The binder in this design run covers a surface made mostly of loops, with a short helix and a little strand, on a lamin tail domain-containing protein from Phycisphaerales. Aromatic and other nonpolar side chains lie there among acidic ones.

The target sequence: MLTLALAAALIAAQPEQDESTPVVEFPHPLITEILAVVPKGDNGDANGDGARDASTDEFVELMNPHDEPIEIGGYTISDRNAGGQGAVEFTFPSLTLEPGEIVVVFNGGDAFTENLGTETAPAAEKAERFDAWTFVMELSDNFAGFSNKGDWVLLSDPEGKPVHVVSWGSFKEELPEGEGLVKETPADMSGGSLCRYMFGGPIVGHPALDGKLFSPGKHPIEARMTGDSQGR

The starting binder, an 80-residue minibinder: LSEIEKKDLRIIREKALEFKRKGIKFRNWIDDIDDWTVALHMNADYNLYIVYLYNRKTKVAKYWQFKTREKLIEYLDKFA

Here is the predicted structure of the unmutated complex.
Amino acid sequence: MLTLALAAALIAAQPEQDESTPVVEFPHPLITEILAVVPKGDNGDANGDGARDASTDEFVELMNPHDEPIEIGGYTISDRNAGGQGAVEFTFPSLTLEPGEIVVVFNGGDAFTENLGTETAPAAEKAERFDAWTFVMELSDNFAGFSNKGDWVLLSDPEGKPVHVVSWGSFKEELPEGEGLVKETPADMSGGSLCRYMFGGPIVGHPALDGKLFSPGKHPIEARMTGDSQGR
Amino acid sequence: LSEIEKKDLRIIREKALEFKRKGIKFRNWIDDIDDWTVALHMNADYNLYIVYLYNRKTKVAKYWQFKTREKLIEYLDKFA
Repeated sequence: MLTLALAAALIAAQPEQDESTPVVEFPHPLITEILAVVPKGDNGDANGDGARDASTDEFVELMNPHDEPIEIGGYTISDRNAGGQGAVEFTFPSLTLEPGEIVVVFNGGDAFTENLGTETAPAAEKAERFDAWTFVMELSDNFAGFSNKGDWVLLSDPEGKPVHVVSWGSFKEELPEGEGLVKETPADMSGGSLCRYMFGGPIVGHPALDGKLFSPGKHPIEARMTGDSQGR
Repeated sequence: LSEIEKKDLRIIREKALEFKRKGIKFRNWIDDIDDWTVALHMNADYNLYIVYLYNRKTKVAKYWQFKTREKLIEYLDKFA
């Protein structure tokens, strides 16, 4: 019955604000950027097809955060509507990501015909425009994309085990559960993509990092993937 | 925080005080100290303030995020 006496002693000891960052375990790729609400006008042409499209300019970006190559074949990205009509859903073909390499999956569009992969096979090489392995999702009839009100991106391993989920906004569906599932719910939405601050940092609004709306294939602030020093 | 982290926080504090004295708006500052990458992000237009530590040997990253410069400074002053 002495638990009440400890409250005064705790006032002087602030809780640690140390948030262990969501570091995915080897060999999982890491979610680094999500464009779920495409900016209006020409500023919304994330895939470079010369037109804004609320569905097909949406994208998900992953990277290899490890200091060894990883195999991403069979990993799946999906949203809250997975298995339904119009879902965001993409399963990677066989692809090796070298340390620090980036992969971008656009929900659609045909603005770039070079070095574009599908669920069947990756491109022969990275897309020059993005300096990244680039994929387009094959759209179903009635594809709707990410919900403007709220959604998630779930990364699942080749056996279908949930690995990493980033969620935002409001939705009725229950978040995936799973042992070892890394969950992130970014607090700041700023009118651009949701983007990771440096390796292992928080996901925040892209404009808050560098004033830009999105950066498929690029980190807005250089990350140190292999432990090399850049001396800034 | 370990002894290494206290040293890193002292260095961040020194940089924060220099920044405050100069009144220069900036977004991101990064430095390498021993095995640690230390970064400070400050963007008043978006109320985004981040202290970031990354150990390049253990591959462990830690961060603290604040809505105001005053809360960032208050956090850093705990190690002064």

Nothing here was measured in an experiment: both the structures and the effects on binding are computational predictions.

The binder meets the target mainly through four strands, which cover target residues from Tyr197 to Asp210 and part of the N-terminal loop. A script chooses each change to the binder, and each trial is compared with the parent sequence, the best design up to that point.

What happens on changing alanine 39 to glycine, in the second strand? The change is predicted to be beneficial, and it enters the parent sequence. Both residues only graze the target's Tyr197, but the binder settles differently. Its Phe26 now rests against target Leu209, while its Arg27 lets go of Asp210 and its Tyr46 leaves Ser190. Removing a methyl group may allow the sheet to sit more comfortably, an indirect benefit.

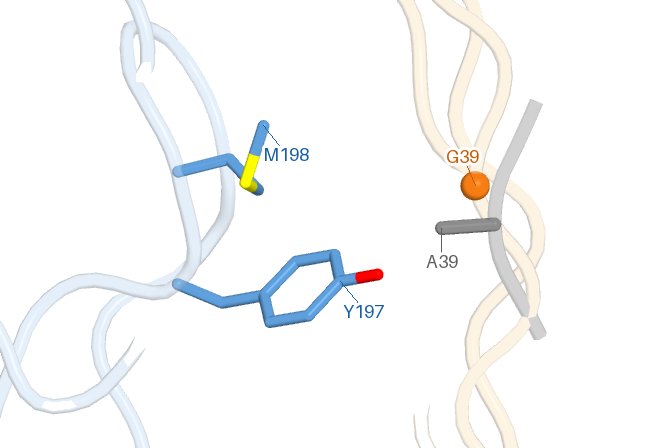
Alanine 39 to glycine near target Tyr197 and Met198, with the old side chain gray, the new one orange and target residues blue. In every panel, a dashed line is a polar contact in that particular model; only those that persist from model to model count as bonds in the text.

How about tyrosine 54 to phenylalanine together with lysine 62 to proline? The pair is predicted to be neutral and is not kept. In the third strand, Phe54 lies against the target's Phe199 just as tyrosine did, suggesting that the hydroxyl adds little. In the fourth, proline gives up a faint contact with target Glu19, and nearby Trp64 loses target Gln17.

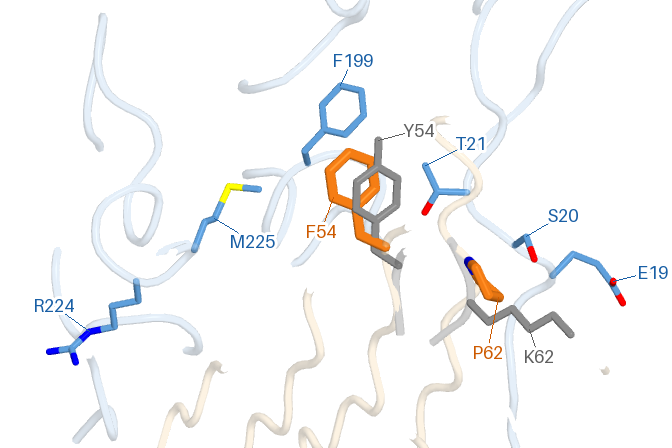
Tyrosine 54 to phenylalanine and lysine 62 to proline, with target Glu19, Thr21 and Phe199.

What comes of glycine 39 to leucine with tyrosine 63 to phenylalanine? This design is inferior by the score, so the parent sequence stays. Leu39 reaches the target's Tyr197 and Met198, but the binder moves, and its Phe26, Ile30 and Tyr52 lose contact with Leu209, Met198 and Tyr197, respectively. In the fourth strand, Phe63 trades a hydrogen bond to target Asp18 for a backbone one to Glu19. Leucine may crowd out its neighbors, though either change could be responsible.

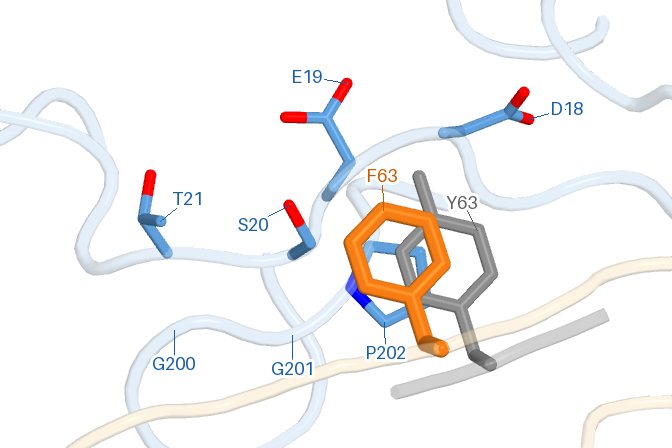
Tyrosine 63 to phenylalanine, with target Asp18, Glu19, Gly201 and Pro202.

And tyrosine 54 to methionine with glutamine 65 to isoleucine? Together they are predicted to be advantageous, and both join the parent sequence. Met54 keeps the contact with target Phe199. Ile65, in the fourth strand, stays against target Pro202, although a backbone hydrogen bond to Glu16 disappears. The binder's Lys59 gains Phe199 and Gly227, its Tyr46 recovers Ser190, and its Asn28 loses a hydrogen bond to Tyr197. Flexible methionine and strand-favoring isoleucine plausibly suit their nonpolar partners, but the credit cannot be divided.

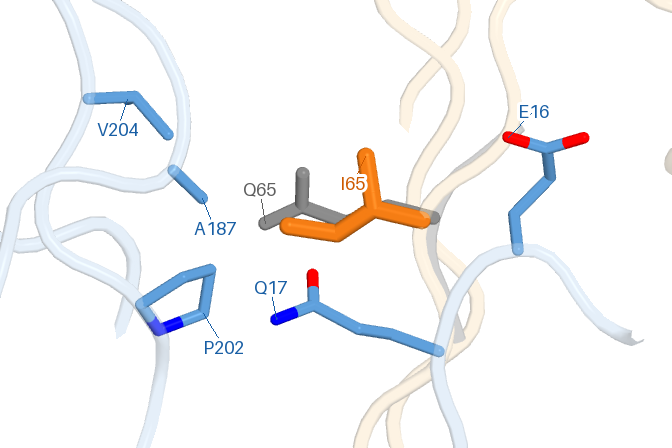
Glutamine 65 to isoleucine, with target Glu16, Pro202 and Val204.

What does tryptophan 64 to leucine do in the fourth strand? It is predicted to be tolerated, with no gain, and is set aside. Tryptophan lies against the target's Gln17, whereas the smaller leucine only brushes it. Close contact from a large ring seems dispensable here.

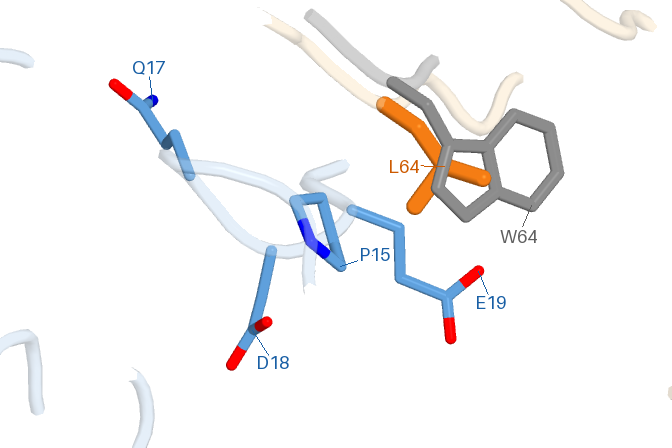
Tryptophan 64 to leucine, with target Pro15, Gln17 and Asp18.

How does the binder respond to asparagine 43 to threonine plus tyrosine 75 to arginine? The combination is predicted to be strongly deleterious and is dropped. Thr43, in the second strand, retains the hydrogen bond to the backbone of target Ala208. Arg75, in the second helix, loses only a glancing contact with target Pro15. The binder shifts, its Ile30 gaining Ile221 and its Lys59 leaving Gly227, but these small differences do not explain so large a fall.

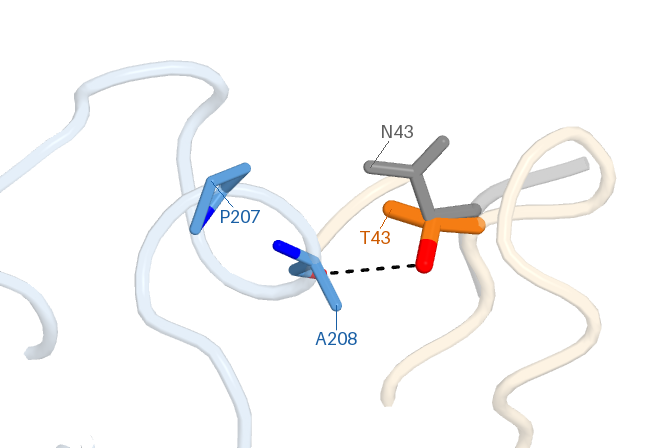
Asparagine 43 to threonine, with target Pro207 and Ala208.

Does lysine 71 to glutamine, also in the second helix, make a difference? The prediction is neutral, and the parent sequence is unchanged. Neither side chain makes lasting contact with the target. A salt bridge appears between the binder's Lys59 and the target's Asp67, without evident benefit.

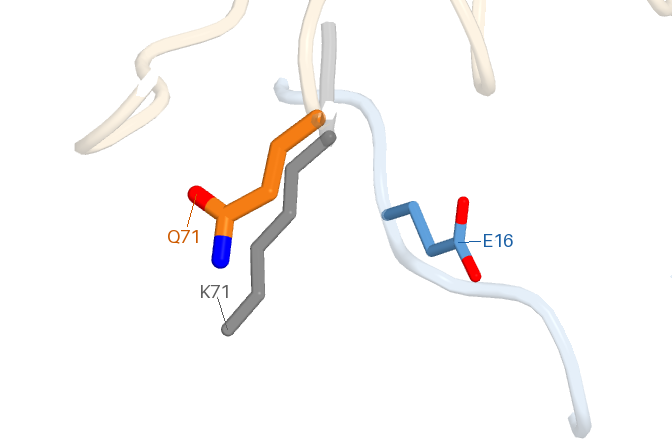
Lysine 71 to glutamine, with target Glu16.

What about tyrosine 75 to phenylalanine? The two designs are about level by the score, so tyrosine remains. The old ring skims target Pro15, and the new one skims Pro15 and Glu16. At this edge of the interface, the hydroxyl appears unimportant.

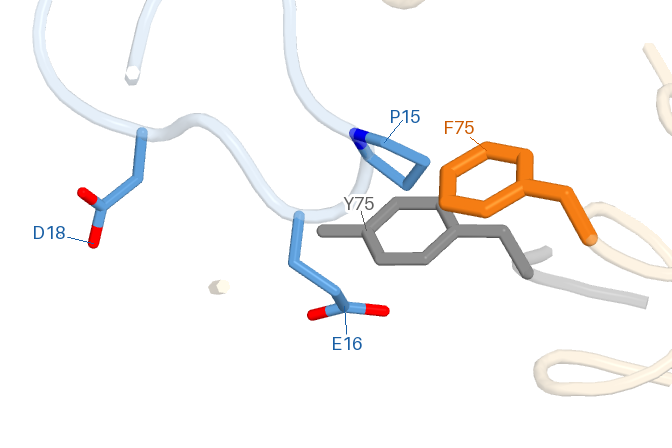
Tyrosine 75 to phenylalanine, with target Pro15, Glu16 and Asp18.

Where does tryptophan 64 to asparagine lead? It is predicted to be severely damaging and is discarded. Asn64 keeps contact with target Gln17 and even adds a hydrogen bond to its backbone. Elsewhere the binder gains polar links to Asp210 and Asp67, but its Phe26 leaves Leu209 and its Lys59 leaves Gly227. Since leucine is tolerated here, the position may need a nonpolar side chain, perhaps to steady the strand, which asparagine tends to do poorly.

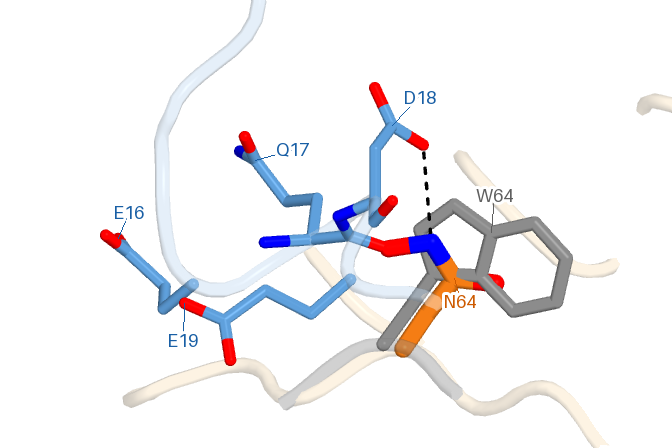
Tryptophan 64 to asparagine, with target Glu16, Gln17 and Glu19.

What if two starting residues return, through glycine 39 to alanine and methionine 54 to tyrosine? The result is far inferior by the score and is not retained. Ala39 still only grazes target Tyr197, and Tyr54 has just a light touch on Phe199. As the binder moves, its Arg27 and Asn28 recover their hydrogen bonds to the target, but Phe26 loses Leu209, and Lys59 loses Phe199 and Gly227. Ile65 is still present, so it evidently cannot sustain the gains alone.

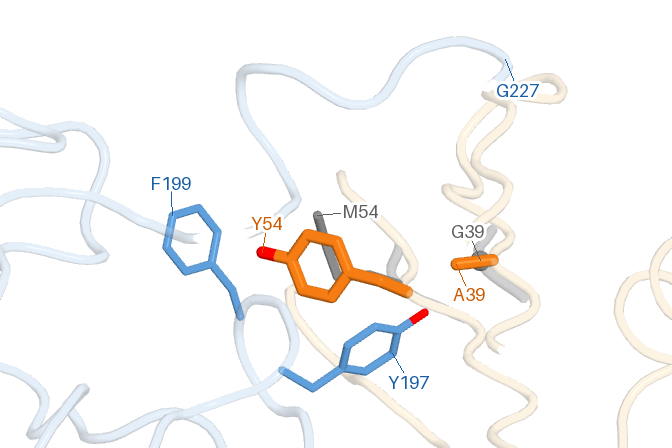
Glycine 39 to alanine and methionine 54 to tyrosine, with target Tyr197, Phe199 and Gly227.

What follows from tyrosine 46 to glutamine with leucine 48 to tryptophan? The predicted effect is deleterious by a wide margin, and neither is kept. Gln46, in a loop, holds target Pro207 and Ala208 but loses Ser190. Trp48, in the third strand, keeps Val204 and Ala208 and extends to Ala187 and Asp188. Wider contact need not mean a better fit: tryptophan may be too bulky, or glutamine a poor replacement for a ring lying against proline.

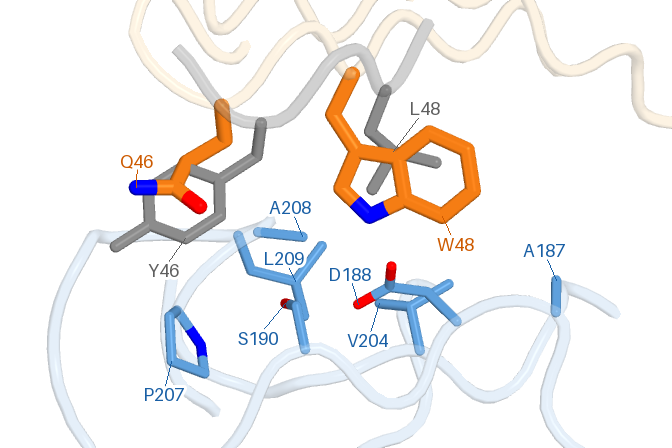
Tyrosine 46 to glutamine and leucine 48 to tryptophan, with target Asp188, Ser190, Val204, Pro207 and Ala208.

How do tryptophan 29 to tyrosine and methionine 54 to alanine fare? They are predicted to be damaging, so the parent sequence stands. Position 29, in the first strand, has no stable target contact either way. Ala54 is too short to reach target Phe199, and the binder's Lys59 slips off Gly227. The lost nonpolar contact is the likelier cause, although position 29 could matter to the binder's own fold.

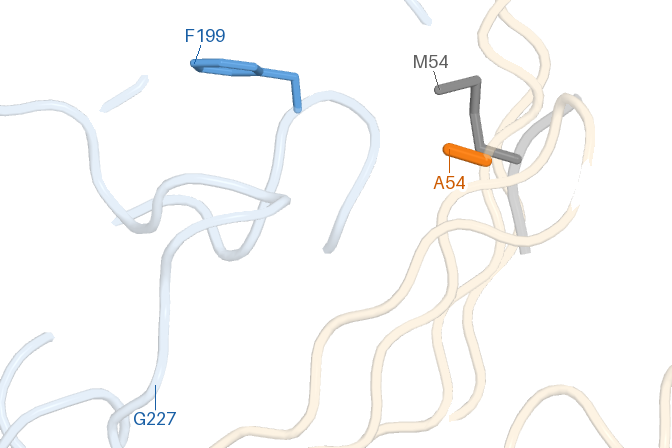
Methionine 54 to alanine, with target Phe199 and Gly227.

What is the effect of isoleucine 50 to threonine, in the third strand? This change is predicted to be deleterious and is not adopted. Thr50 keeps target Tyr197 and adds Pro202, and the binder gains contacts that include a hydrogen bond from His41 to the backbone of Leu209. However, its Phe26 loses Leu209 and its Lys59 loses Gly227. A hydroxyl is probably less welcome between these target rings than isoleucine's hydrocarbon.

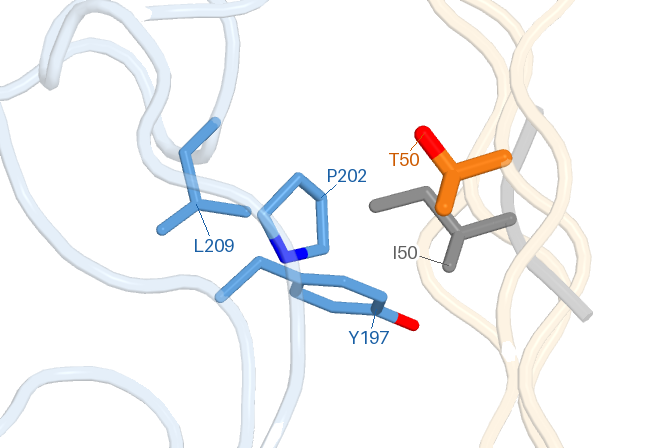
Isoleucine 50 to threonine, with target Tyr197, Pro202 and Leu209.

Do arginine 56 to glutamine and phenylalanine 66 to methionine alter the picture? The pair is predicted to be tolerated, without improvement, and is left out. Gln56, in a loop, gives up arginine's contact with target Ser229, while Met66, in the fourth strand, picks up a faint one with Glu16. Both contacts look peripheral.

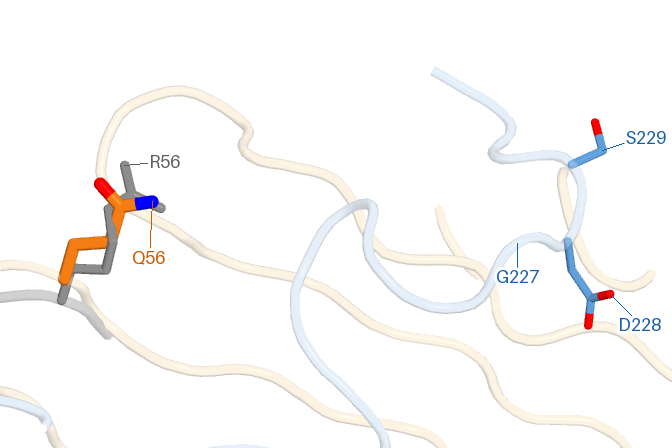
Arginine 56 to glutamine, with target Gly227, Asp228 and Ser229.

And lysine 62 to asparagine? It is predicted to be neutral, so lysine stays. Lysine only brushes target Glu19, and asparagine does the same to Glu19 and Ser20. The binder shifts, its Lys59 losing Gly227 and its Trp64 losing Gln17, which suggests that neither contact is essential in itself.

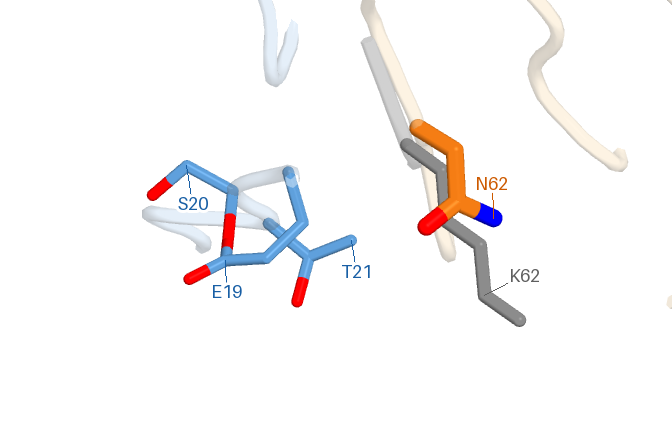
Lysine 62 to asparagine, with target Glu19, Ser20 and Thr21.

The best design overall comes from the fourth trial and carries alanine 39 to glycine, tyrosine 54 to methionine and glutamine 65 to isoleucine. It is far superior to the starting binder by the score, and its interface is predicted with confidence.

The final sequence: LSEIEKKDLRIIREKALEFKRKGIKFRNWIDDIDDWTVGLHMNADYNLYIVYLMNRKTKVAKYWIFKTREKLIEYLDKFA

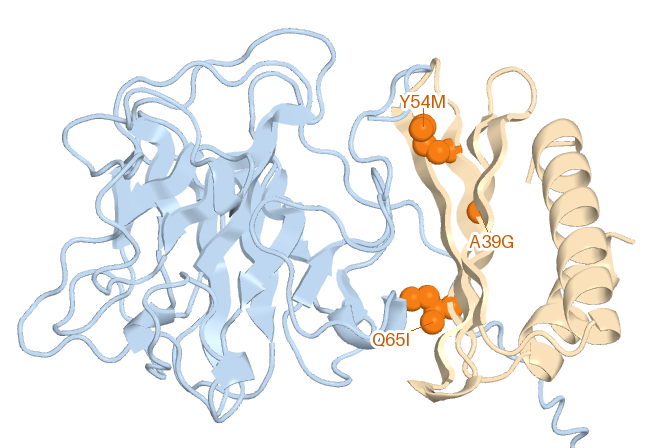
The final complex, with the target pale blue, the binder pale orange and the side chains that differ from the start as orange spheres.

For this target, the predictions favor a largely nonpolar sheet laid over Tyr197 to Pro202. In the binder, Ile50 meets Tyr197, Met54 meets Phe199, and Tyr63 and Ile65 meet Pro202. Tyr52, never varied, spans this stretch and hydrogen bonds to the backbone of Phe199. Glycine is favored at binder position 39, apparently because it leaves room.

At the target's short helix, the favored binder has Tyr46 and Leu48 against Ala208, His41 and Asn43 bonded to that residue's backbone, and Phe26 against Leu209. Binder position 64 accepts tryptophan or leucine, while positions 56, 62, 66 and 71 look more forgiving.

The predictions argue against threonine at binder position 50 and asparagine at 64. Less certainly, because these came in pairs, they disfavor bulk at 39 or 48, glutamine at 46, alanine at 54, and threonine at 43 with arginine at 75. Extra hydrogen bonds and salt bridges do not make up for a poorer nonpolar fit in these models.